Client: The target is FAD assembly factor SdhE from Pseudomonadota.

Target sequence: MTEPHPLNRLRWLCRRGMLELDAWLMRFLDVRYTELSADRQAVFADLLYQDDMDLFDWITGECVPPVEFEDMVEEIKTTRYPR

Starting minibinder: MDLTKLSLKELKQLYRDYDRENLGSMKDRDAVYLREVPSEEDYNRYVAEYGRRKAFLREIAREILKKL

Consultant: Every structure, gain, loss and neutral result here is a computational estimate, not a measurement.

Client: What does L68R do in the first trial?

Consultant: It ranks far better and becomes the current lead. At the binder's tip, arginine rests against target F56 as leucine does, while binder K27 picks up target Y49. These contacts alone don't explain so large a gain.

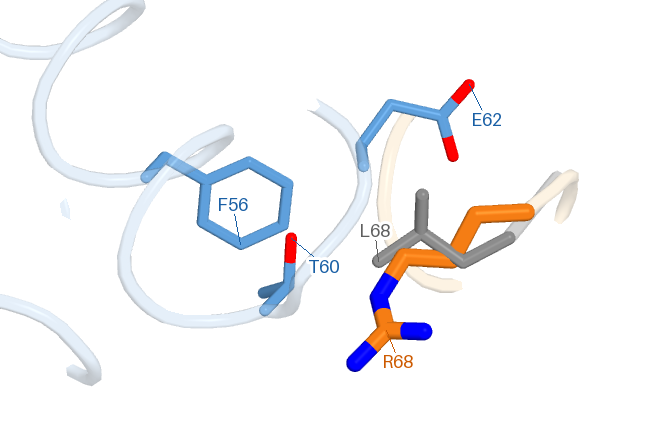
L68R beside target F56, T60 and E62, with the old side chain gray, the new one orange and target residues blue. Throughout, dashed lines are the polar contacts of just the one model drawn; the text follows the consensus of the predictions, so the two can differ.

Client: And Y33M, in the second helix?

Consultant: That ranks far worse. Tyrosine lies against target R9 and W12 and hydrogen-bonds to the R9 backbone, whereas methionine makes no lasting contact. Binder M26 also loses target L13 and R16. A flexible chain probably cannot replace the broad, polar-tipped ring.

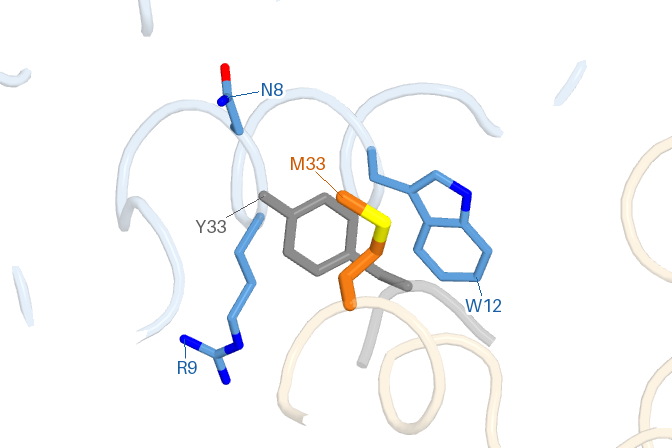
Y33M with target N8, R9 and W12.

Client: How does L65V fare in the third helix?

Consultant: It ranks much lower. Both side chains touch target E20 and F56, so the contacts offer no clear cause. Shorter, beta-branched valine may fit less snugly and suit the helix less well.

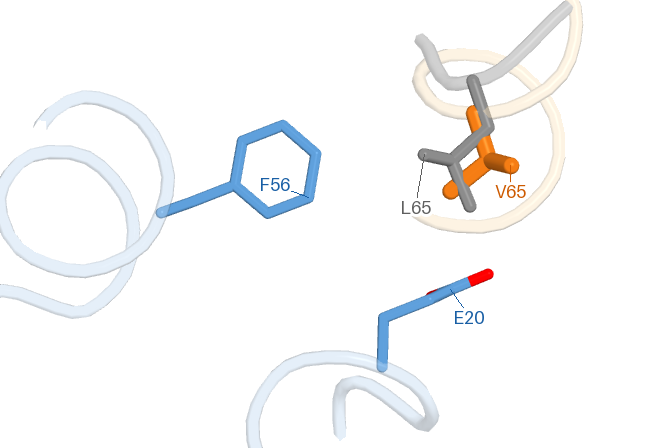
L65V with target E20 and F56.

Client: What about K54Y in the same helix?

Consultant: It is expected to hurt. Lysine hydrogen-bonds to the backbone of target R16; tyrosine bonds to that of R15 instead and touches both residues. Binder I64 loses target F56 and binder L65 loses target E20, suggesting that the ring shifts the helix.

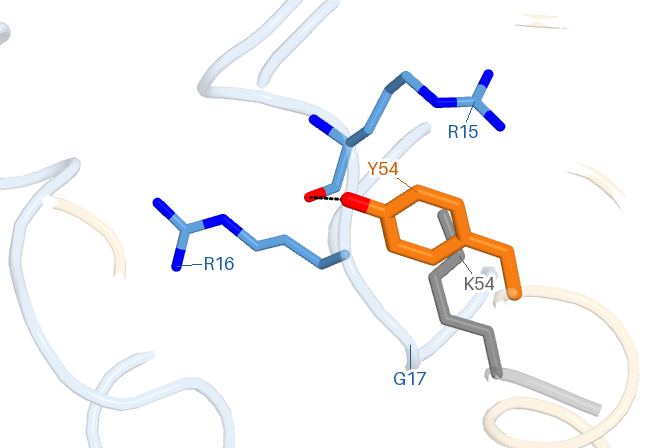
K54Y with target R15, R16 and G17.

Client: What happens with R29A in the second helix?

Consultant: The design ranks far lower. Arginine only grazes target W12, and alanine has no stable contact. Binder M26 loses target L13, R16 and Y49, although binder D30 gains target W12 and binder R20 pairs with target D51. The cost may lie in this rearrangement.

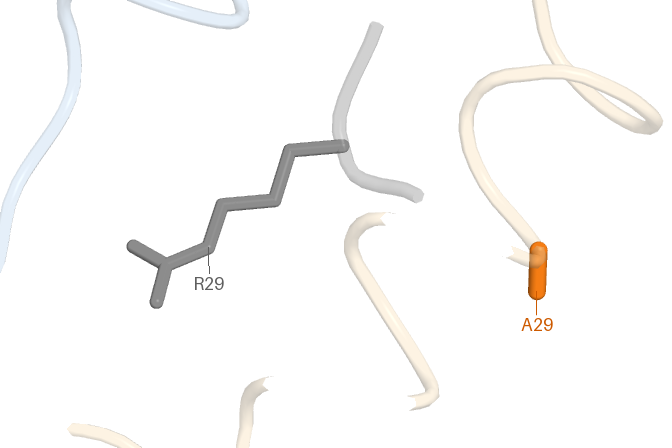
R29A, with the old binder overlaid on the new pose and no target residue near enough to draw.

Client: And R29W?

Consultant: It also ranks far worse than the current lead. Tryptophan does settle against target W12, but binder M26 loses the same three partners. With both small and large replacements, it appears that arginine matters for how the neighboring stretch sits.

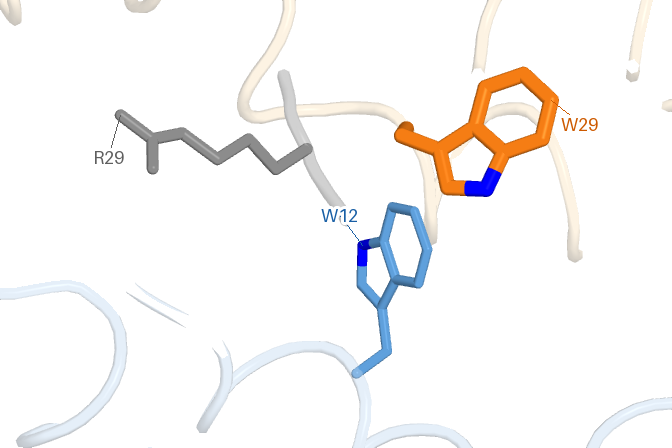
R29W with target W12.

Client: How does nearby K27Y compare?

Consultant: It ranks lower. Lysine and tyrosine both lean on target Y49, so the ring adds no partner, and the contacts leave the drop unexplained.

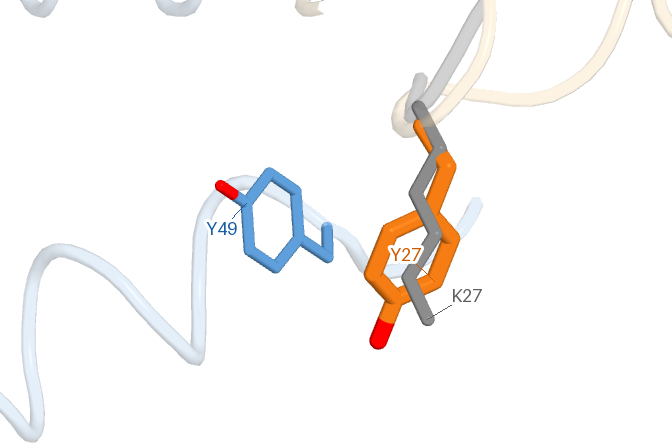
K27Y with target Y49.

Client: What about R16S in the binder's first helix?

Consultant: This substitution is expected to hurt greatly. Arginine covers target M53 and forms salt bridges with target D54 and D57; serine merely brushes M53. Binder I64 also loses target F56. This acidic patch seems to favor a long, positive side chain.

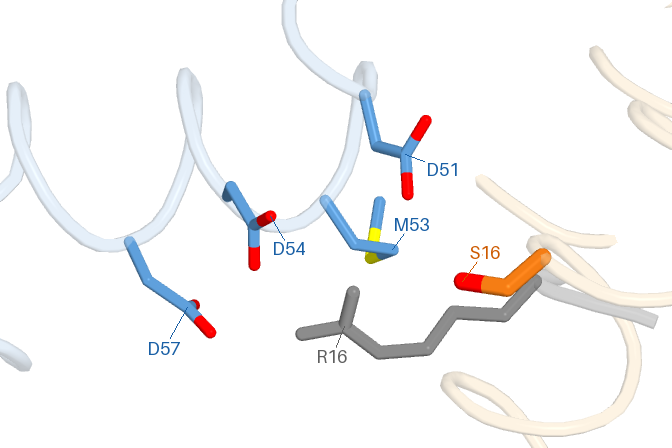
R16S with target D51, M53, D54 and D57.

Client: Back at position 65, what does L65H do?

Consultant: It ranks far worse. Histidine hydrogen-bonds to target E20 but gives up leucine's contact with target F56. Elsewhere, binder K12 reaches F56, binder R20 pairs with target D51, and binder R29 nears the like-charged target R16. Taken with valine, this suggests a need for both hydrophobicity and leucine's shape.

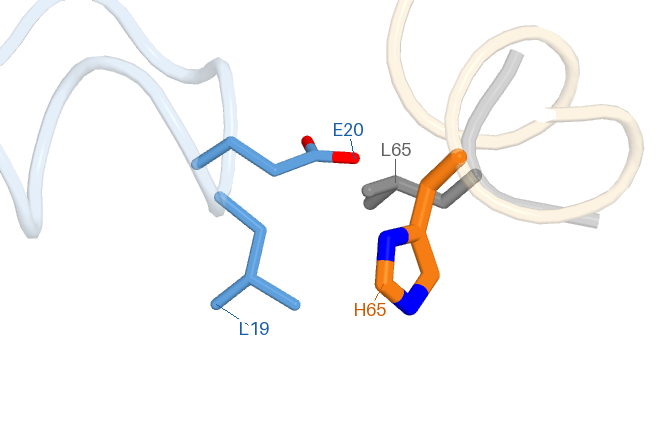
L65H with target L19 and E20, the old binder overlaid on the new pose.

Client: And D30T in the second helix?

Consultant: That ranks much lower. Aspartate forms a salt bridge with target R9, hydrogen-bonds to target Y49 and sits against target L13. Threonine only skims these residues and W12, presumably because it lacks the carboxylate's charge and reach.

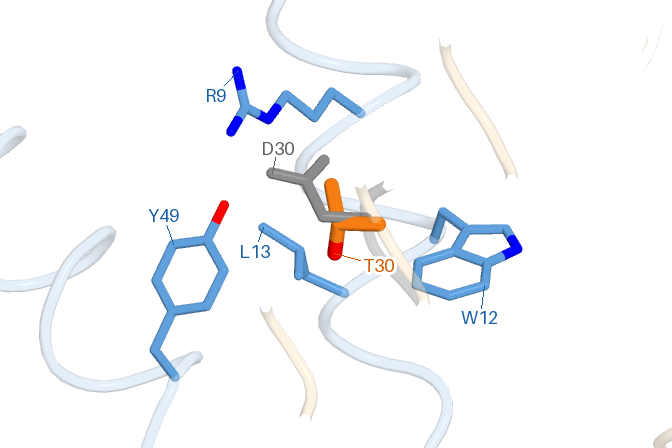
D30T with target R9, W12, L13 and Y49.

Client: What does M26P do in that helix?

Consultant: It ranks higher and joins L68R in the current lead. Proline keeps methionine's contacts with target R16 and Y49 but drops L13. Binder R16 loses its bridge to target D57, binder I64 leaves target F56, and binder R29 approaches the positive target R16. None of that explains a gain; proline may instead stiffen the early part of the helix.

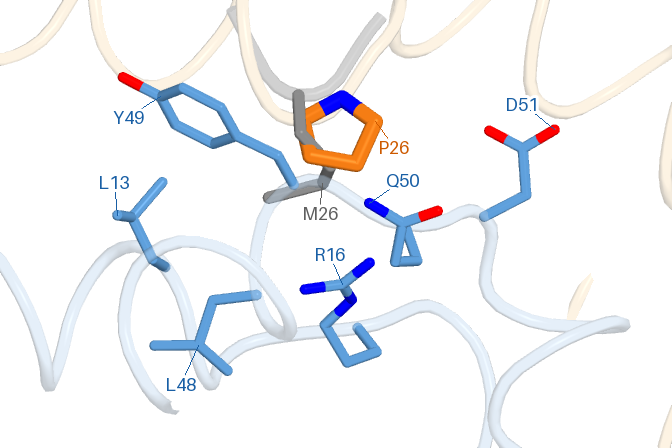
M26P with target L13, R16, Y49 and neighboring residues.

Client: How about R20I in the first helix?

Consultant: It ranks far below the current lead. Arginine has only a glancing contact with target D51, and isoleucine has no steady partner. Binder P26, D30 and Y43 lose packing against target R16, Y49 and W12, respectively. Positive charge near D51 may matter more than the light contact implies.

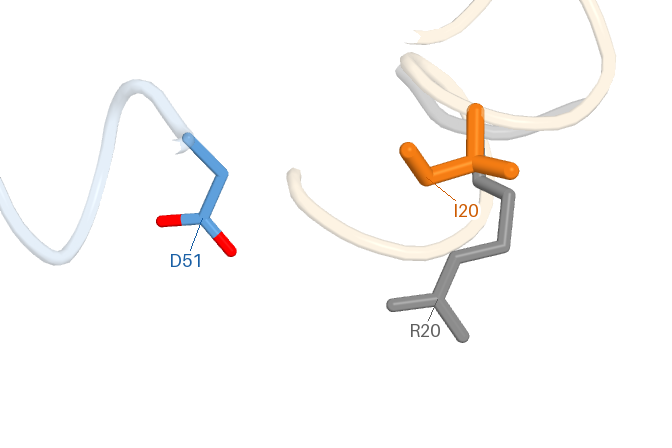
R20I with target D51.

Client: Returning to position 33, what about Y33F?

Consultant: It is expected to hurt considerably. Phenylalanine retains target N8, R9 and W12 and adds P4. However, binder Y43 loses target W12 and R15, and binder V47 also loses R15. Like methionine, phenylalanine lacks the hydroxyl, which may help position this region.

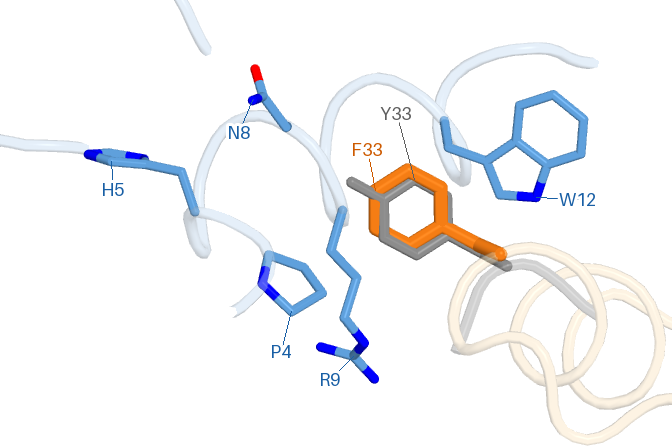
Y33F with target P4, H5, N8, R9 and W12.

Client: And Y43F in the third helix?

Consultant: It ranks about the same, so the current lead keeps tyrosine. The ring still meets target W12, while the hydrogen bond to target R15 disappears, as does binder P26's contact with target R16. This hydroxyl looks dispensable.

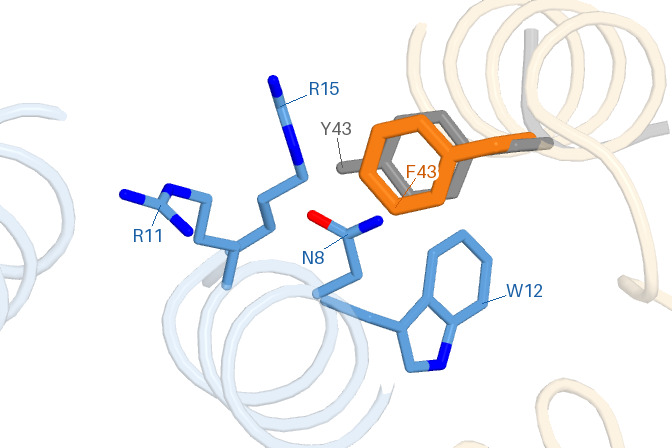
Y43F with target N8, R11, W12 and R15.

Client: What does P38K do in the loop before that helix?

Consultant: It ranks better and is carried into the current lead. Proline has no regular target partner, and lysine just grazes target M1. Binder R58 gains target G17, while binder P26 loses target R16. The benefit may be indirect, perhaps from a more flexible loop.

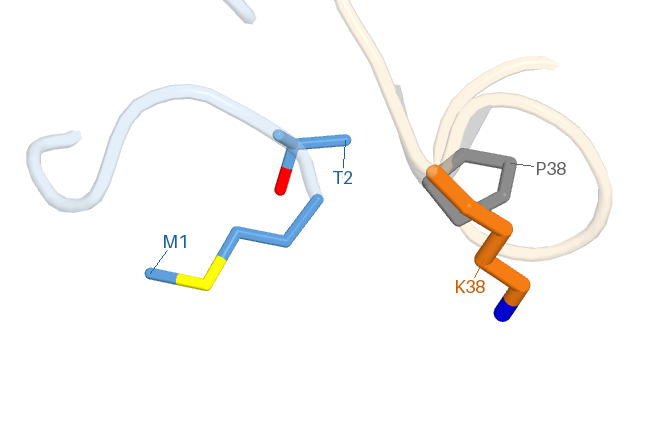
P38K with target M1 and T2.

Client: How does A61S fare in the third helix?

Consultant: The ranking is essentially unchanged, and alanine stays. Either residue nestles against target M18, so the site seems to tolerate a small hydroxyl without rewarding it.

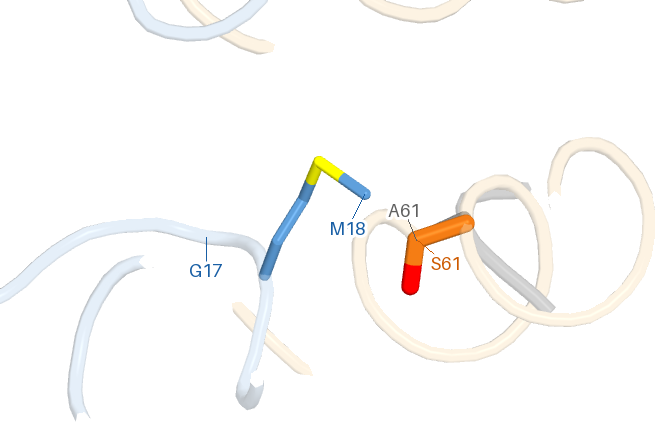
A61S with target G17 and M18.

Client: And Y15E in the first helix?

Consultant: That ranks far worse. Tyrosine spans target G17, M18, D52 and M53, hydrogen-bonding to D52 and the M18 backbone. Glutamate keeps only the M53 packing and puts negative charge beside D52. Binder K54 and R58 also lose their hydrogen bonds to the target backbone. Repulsion and lost contacts probably outweigh the additions, which include a salt bridge from binder R29 to target D52.

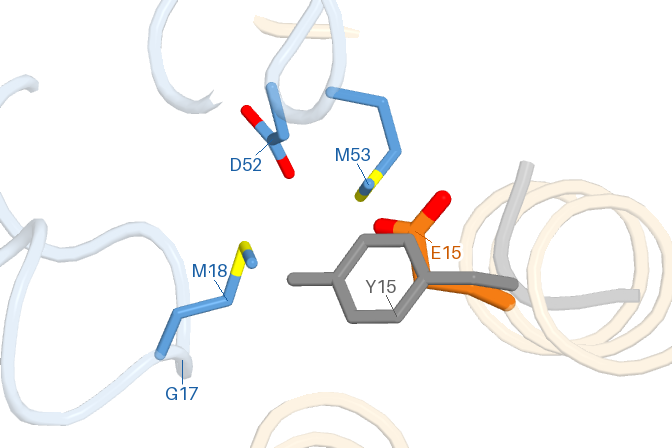
Y15E with target G17, M18, D52 and M53.

Client: Which design ranks highest overall?

Consultant: The one carrying L68R, M26P and P38K, which ranks far better than the start and has a confidently predicted interface.

Its sequence: MDLTKLSLKELKQLYRDYDRENLGSPKDRDAVYLREVKSEEDYNRYVAEYGRRKAFLREIAREILKKR

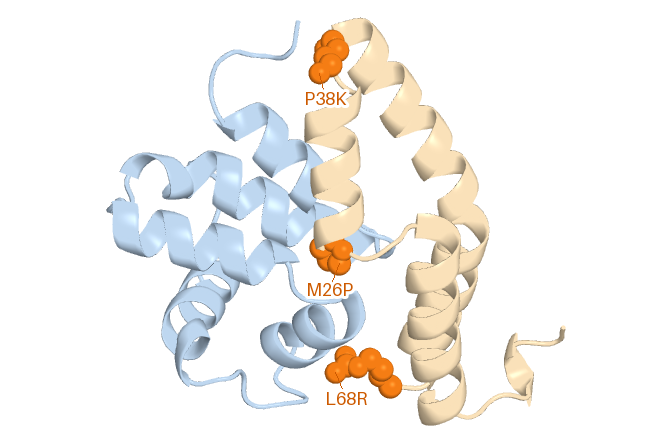
The whole final complex, with the target pale blue, the binder pale orange and side chains that differ from the start as orange spheres.

Client: So what does this target want from a binder?

Consultant: In the binder's first helix, the predictions favor tyrosine at 15, between target M18 and D52, and arginines at 16 and 20, which pair with target D54 and D51 in the final model. In the second, they favor proline at 26 and lysine at 27 against target Y49, arginine at 29 beside target W12, aspartate at 30 linking target R9 and Y49, and tyrosine at 33 over R9 and W12.

Further along, they prefer lysine at loop position 38, lysine at 54 against the target backbone, and leucine at 65 on target F56. Arginine at 68 also covers F56 and, in the final model, adds a hydrogen bond to target T60 and a salt bridge to target E62, which may explain its advantage. Binder position 43 tolerates phenylalanine, and 61 tolerates serine.

The predictions argue against putting negative charge at binder position 15, removing the charges at 16, 20, 29 or 30, and introducing bulky rings at 27, 29 or 54. Even conservative substitutions such as Y33F and L65V are expected to hurt greatly, although they keep their direct partners.